# Editing a nanobody against a helix-turn-helix domain

The site on this target, a helix-turn-helix DNA binding domain protein from unclassified Caudoviricetes, posed a problem of mixed chemistry. Its helices displayed alanines and larger nonpolar side chains among acidic and basic ones, so a binder had to cover greasy surface without leaving nearby charges buried and unpaired.

Target sequence: MNPRSDEEIAIVVKREEPAPGLSQAERLAVFGALNDKGRSARQIARVLCVDPRTITRWRRAARLTEES

Starting nanobody (VHH): QLQLQESGPGLVKPSETLSLTCTVSGGSSISYYYRYGWIRQPPGKGLEWIGHINSFGYTKYNPSLENRVTISVDTSKNQFSLKLSSVTAADTAVYYCARIPIAGPPGSVGGIDYRGQGTLVTVSS

Every structure and binding effect described here was predicted by computation, not measured. Numbering is sequential along each chain and follows no antibody scheme.

In the starting design, the first lead, CDR1 placed Y32 against target D6 and I9, Y33 against target A25 and A29, and R35 in a salt bridge with target D36. In CDR2, N54 and Y58 also met target D36, while F56 covered a nonpolar patch. CDR3 touched the target through I102, A103 and P105.

## Step 1: Y33R/N54R/F56W

Y33R/N54R/F56W was computed to be unfavorable and was dropped. Binder Y33 had rested on target A25 and A29, N54 had hydrogen-bonded to target D36, and F56 had covered target I9, A10, V13 and A33. The variant could not be placed reliably. Added charge and bulk may have suited these close contacts poorly, but no single edit could be blamed.

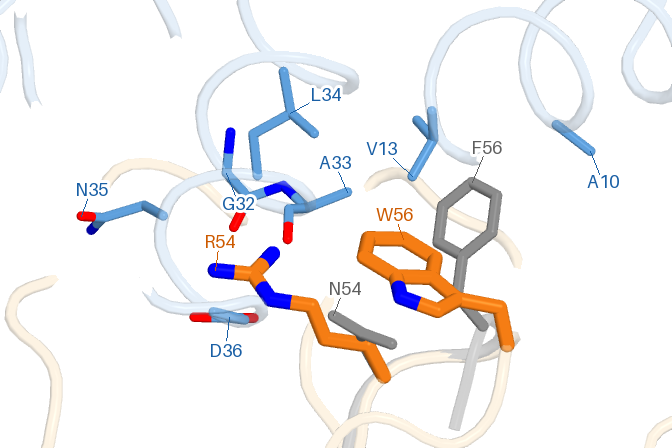
F56W and N54R overlaid on the earlier pose, with old side chains gray, new ones orange and target residues, including A10, V13 and D36, blue. Dashes in these pictures mark polar contacts in a single prediction; the text follows the consensus of the predictions, so the two can differ.

## Step 2: S31N/S55Y/P105D

S31N/S55Y/P105D came out behind the starting design in the prediction. Neither binder serine had held a steady contact, whereas P105 had leaned on target A62 and E66. The variant's binding geometry was uncertain, leaving the cause unresolved.

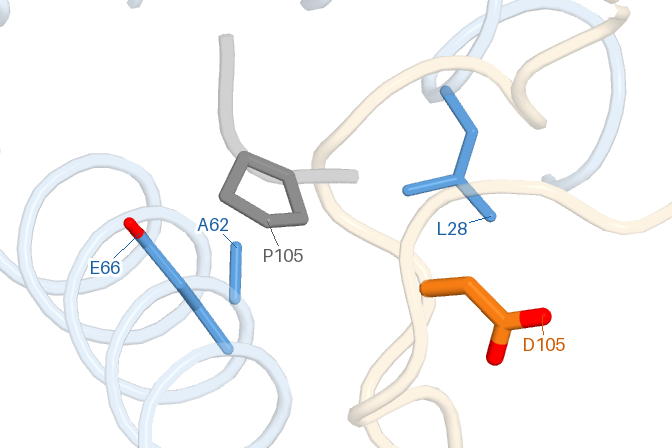
P105D overlaid on the earlier pose, near target L28, A62 and E66.

## Step 3: S31N/Y32R/P105D

S31N/Y32R/P105D was far superior by the score and became the current lead. Like the tyrosine before it, binder R32 touched target I9, but it also formed a salt bridge with target D6 and hydrogen bonds to the backbone of target R4 and S5. Binder N31 made no lasting contact. Binder D105 lay against target A62, R63 and the like-charged E66, and binder K60 now reached target D36.

S31N and P105D had also been in step 2, so the difference lay in gaining R32, omitting Y55, or both. Arginine plausibly fitted because its tip can engage a carboxylate and backbone carbonyls together.

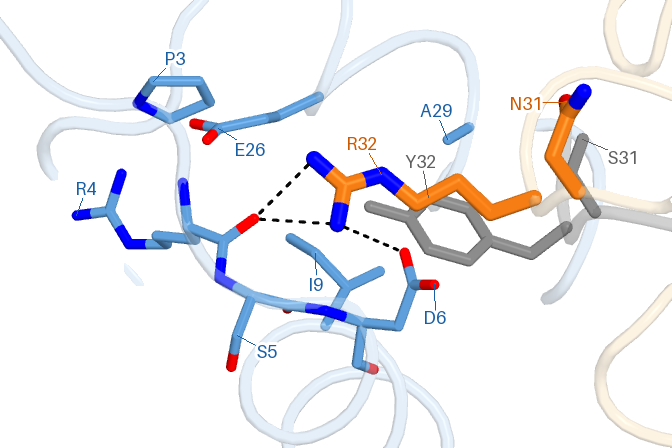
Y32R and S31N with target R4, S5, D6, I9 and E26.

## Step 4: H52L/Y58W/S108L

The predicted effect of H52L/Y58W/S108L was strongly negative. In the current lead, H52 had grazed target D36, Y58 had lain against target V13, D36 and K37, and S108 had touched target E66. No dependable pose emerged for the variant. Each edit put a greasier side chain beside charged target residues, a possible reason for the decline.

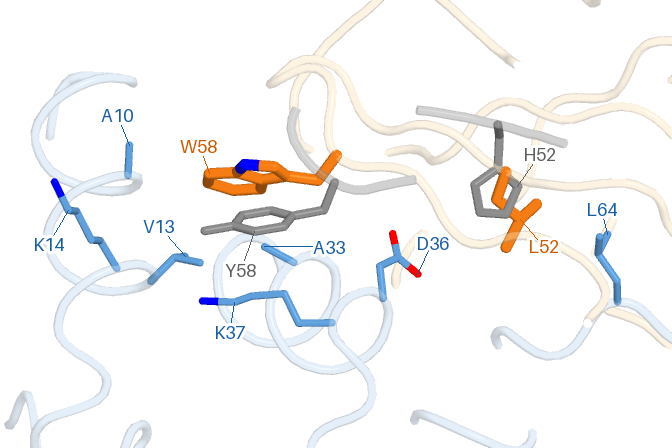
Y58W and H52L with target V13, K14, D36 and K37.

## Step 5: I100G

I100G was predicted to be beneficial and was carried forward. Neither residue at this CDR3 position touched the target steadily, but contacts appeared elsewhere. Binder R35 hydrogen-bonded to the backbone of target G32, binder H52 hydrogen-bonded to target D36, and binder I102 met target A33. Removing a branched side chain may have given the neighboring loops room or flexibility to settle against the helix.

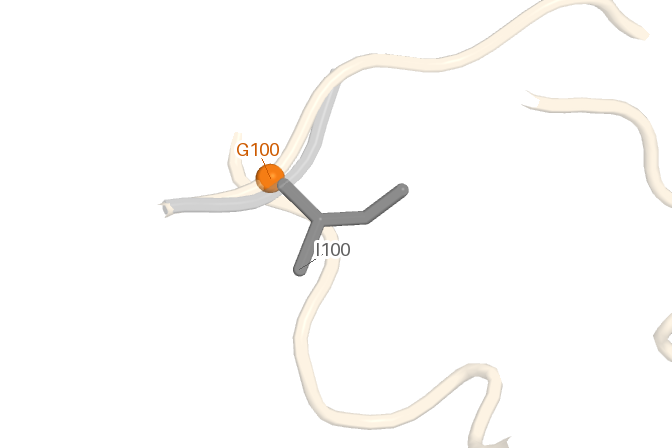
I100G, with no target residue near enough to be drawn.

## Step 6: R32Y/S55L/D105P

R32Y/S55L/D105P was inferior to the current lead by the score. Binder Y32 spread over target R4, S5, D6, I9 and A29 and kept the hydrogen bond to the R4 backbone, but lacked the salt bridges that arginine had by then made with target D6 and E26. Binder L55 gained contact with target D6, and P105 touched target T65 in place of R63. The hydrogen bonds gained in step 5 disappeared. Lost polar pairing probably outweighed the added packing.

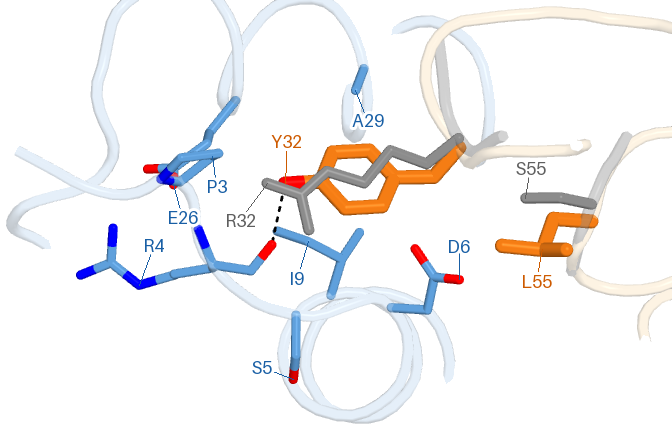
R32Y and S55L with target R4, S5, D6, I9 and E26.

## Step 7: Y33F

Y33F was computed to be unfavorable and was not kept. The ring still sat on target A25 and A29. Its neighbor, binder R32, gained contacts with target S5 and D6 but lost its salt bridge to target E26 and its hydrogen bond to the S5 backbone. Binder R35 also released the backbone of target G32. The hydroxyl may therefore have helped to position CDR1.

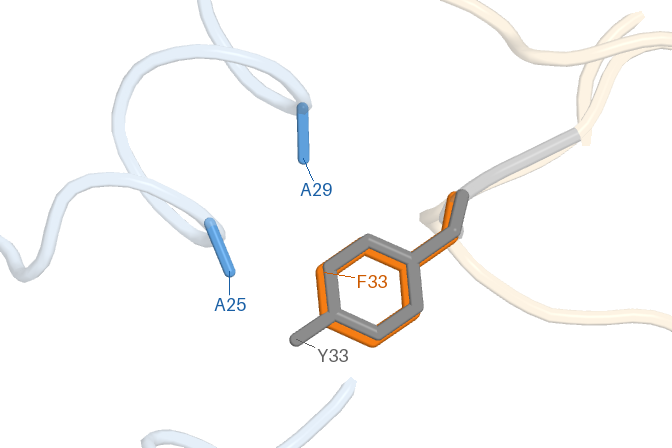
Y33F beside target A25 and A29.

## Step 8: Y58Q

Y58Q came out far behind in the prediction. The binder's tyrosine had rested against target V13 and K37, and with glutamine the complex could not be modelled with confidence. A flat ring can cover both a valine and the hydrocarbon stem of a lysine, which a flexible polar amide probably could not do.

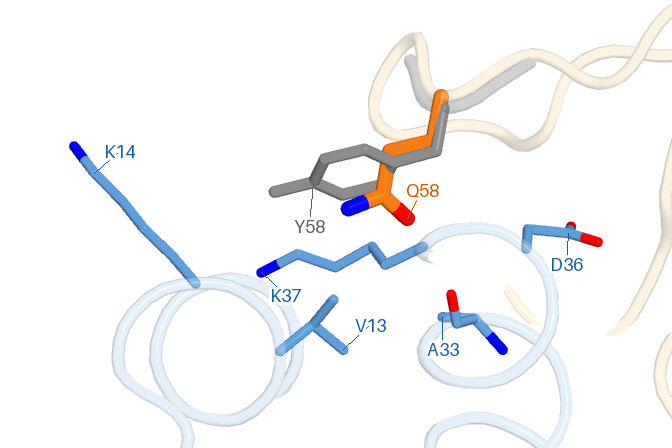
Y58Q overlaid on the earlier pose, near target V13, D36 and K37.

## Step 9: R32Y

R32Y alone was predicted to be strongly deleterious. Tyrosine made the same contacts as in step 6, again giving up the salt bridges to target D6 and E26 and the hydrogen bond to the target S5 backbone. Binder Y33 also lost target A29, and binder R35 its bond to target G32.

This step isolated the value of arginine and suggested that this acidic corner rewarded charge pairing over broad packing. The milder decline in step 6 hinted that S55L, D105P or both had partly compensated there.

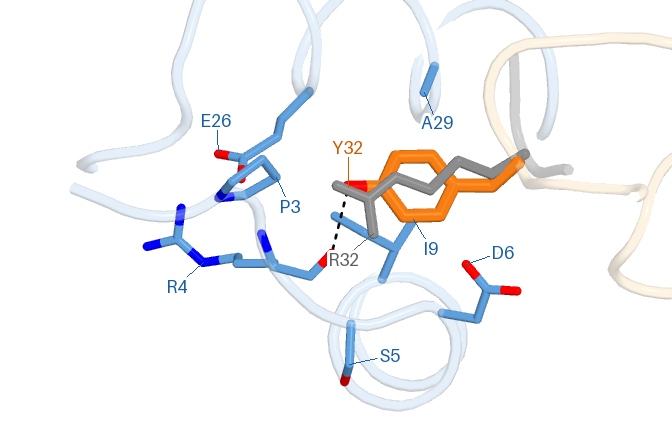
R32Y with target R4, S5, D6, I9, E26 and A29.

## Step 10: D105T

For D105T, the predicted effect was large and negative. Binder D105 had lain against target A62, R63 and E66, whereas the threonine variant had no trustworthy placement. Lost attraction to target R63 was an incomplete explanation, since uncharged proline had also supported a defined interface. Threonine's branching may instead have disfavored the local loop shape.

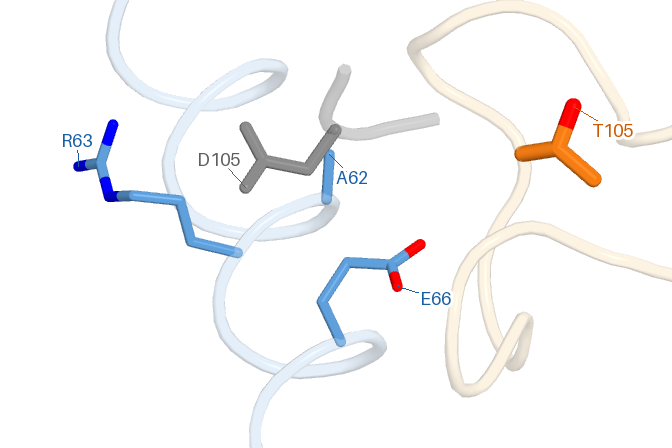
D105T overlaid on the earlier pose, near target A62, R63 and E66.

## Step 11: F56W

By the score, F56W was far inferior to the current lead. Binder F56 had fitted against target I9, A10, V13 and A33, a nonpolar patch shared between helices. With tryptophan, the binding mode became uncertain. Both residues are aromatic, so the likely difficulty was the larger indole's shape or its polar NH.

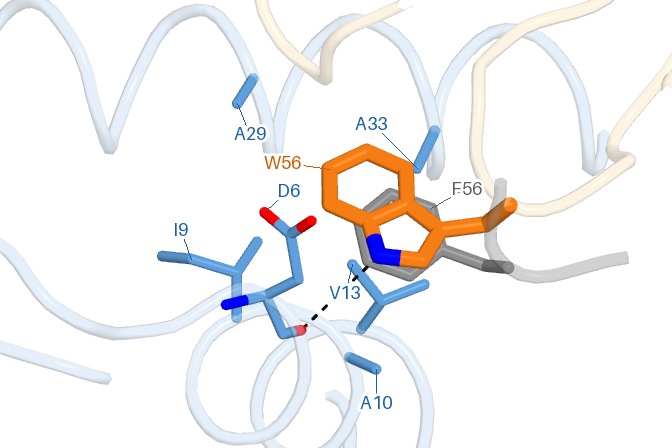
F56W among target I9, A10, V13 and A33.

## Step 12: P106G

P106G came out ahead in the prediction and joined the current lead. Binder P106 had only brushed target D36. Glycine instead made a backbone hydrogen bond to target E66, while binder S108 lost its own hydrogen bond to that residue. Unlike proline, glycine has a backbone NH and turns freely, which may have let CDR3 meet the glutamate more comfortably.

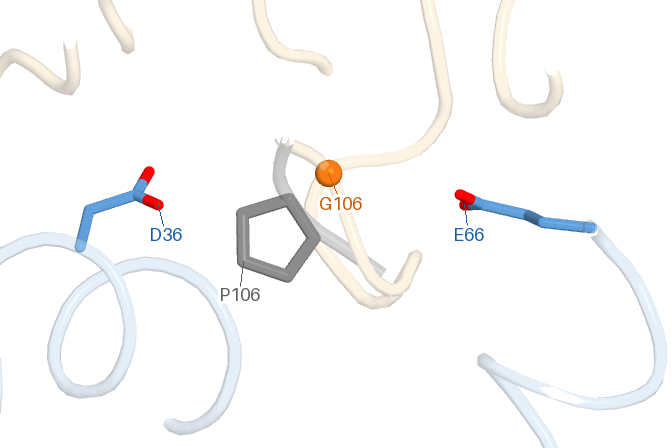
P106G with target D36 and E66.

## Step 13: A103W/G106H/G110K

A103W/G106H/G110K was predicted to be roughly neutral, and the current lead stayed. Binder W103 touched target L28 and F31, as alanine had. Binder H106 gave up the backbone bond to target E66 and only skimmed target N35 and D36. Binder position 110 traded a marginal contact with target E66 for one with T65, and binder D105 left target A62. A gain from the larger ring could have masked these losses, but the edits were not separated.

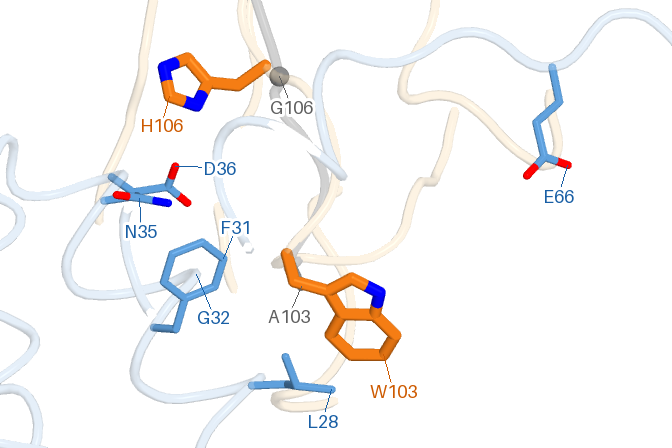
A103W and G106H with target L28, F31, N35, D36 and E66.

## Step 14: F56D/G106K/S108G

F56D/G106K/S108G was computed to be highly unfavorable. Binder F56 had covered the patch around target I9 and V13, G106 had bonded to target E66, and S108 had lightly touched that glutamate. The variant settled into no reliable arrangement. A carboxylate facing nonpolar surface was the most obvious suspect, although the CDR3 edits could have contributed.

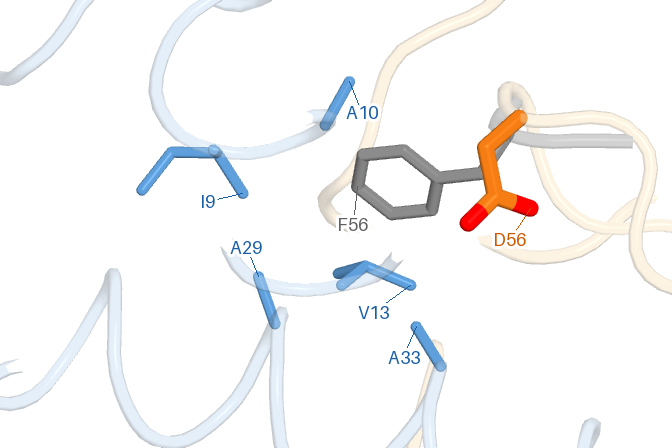
F56D overlaid on the earlier pose, near target I9, A10, V13 and A33.

## Step 15: Y33F

Y33F, now made in the design carrying G106, had a strongly negative predicted effect. Contact with target A25 and A29 again survived, and binder R32 again lost its salt bridge to target E26. Binder D105 also lost a backbone hydrogen bond to target E66, along with its close approach to that like charge. The repeated loss at E26 supported an indirect role for the hydroxyl, though the contacts did not reveal how it acted.

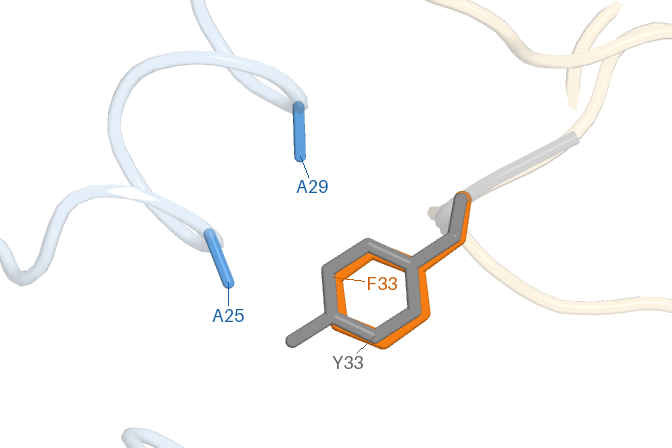
Y33F with target A25 and A29.

## Step 16: R35L/Y58H/D105T

R35L/Y58H/D105T was predicted to be severely deleterious and was discarded. It replaced binder R35, which had formed a salt bridge with target D36, Y58, which had covered target V13 and K37, and D105, which had met target A62, R63 and E66. The resulting pose was too uncertain to interpret. D105T had been very unfavorable alone, so the costs of the other edits remained unknown.

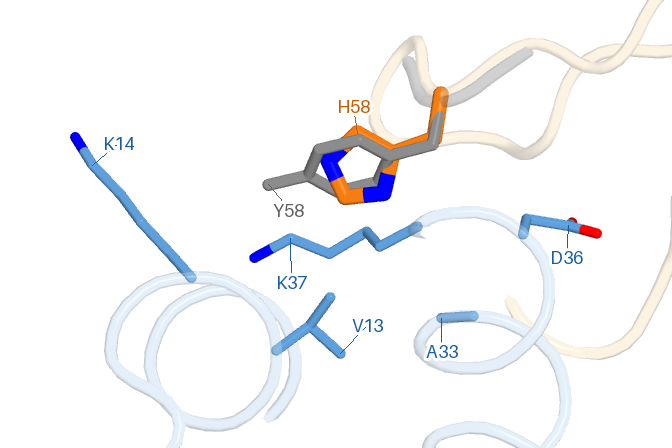
Y58H overlaid on the earlier pose, near target V13, D36 and K37.

## The design carrying S31N/Y32R/I100G/P105D/P106G

The best design overall combined the edits from steps 3, 5 and 12. It was far superior to the start by the score, and its interface was predicted with confidence.

Final sequence: QLQLQESGPGLVKPSETLSLTCTVSGGSSINRYYRYGWIRQPPGKGLEWIGHINSFGYTKYNPSLENRVTISVDTSKNQFSLKLSSVTAADTAVYYCARGPIAGDGGSVGGIDYRGQGTLVTVSS

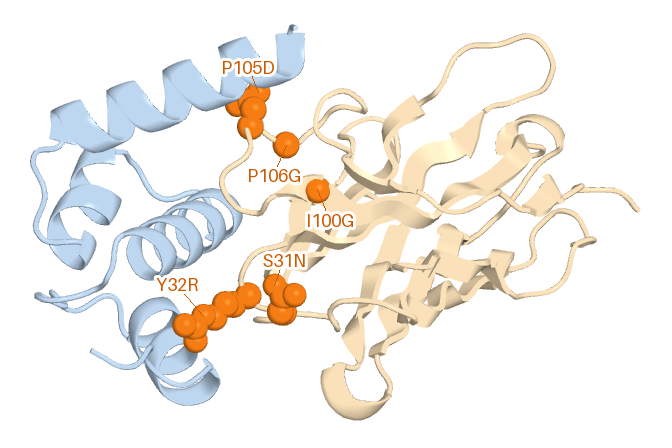
The whole final complex, with the target pale blue, the binder pale orange and side chains that differ from the start as orange spheres.

## What this target wants from a binder

In CDR1, the predictions favored arginine at binder position 32, pairing with target D6 and E26, and tyrosine over phenylalanine at 33. In CDR2, they favored phenylalanine at 56 on the nonpolar patch and tyrosine at 58 across target V13 and K37. Binder R35, H52 and N54 supplied polar partners for target D36, though none was tested alone.

In CDR3, the predictions favored glycine at 100 and 106, apparently for loop freedom and backbone bonding to target E66. Binder I102 and A103 provided nonpolar contact, and 103 seemed to have room for a larger residue. Aspartate at 105 was preferred to threonine but was never shown to beat proline.

The computed results argued against removing the charge at binder position 32 or the hydroxyl at 33, enlarging or probably charging 56, and replacing the ring at 58 with a flexible polar chain.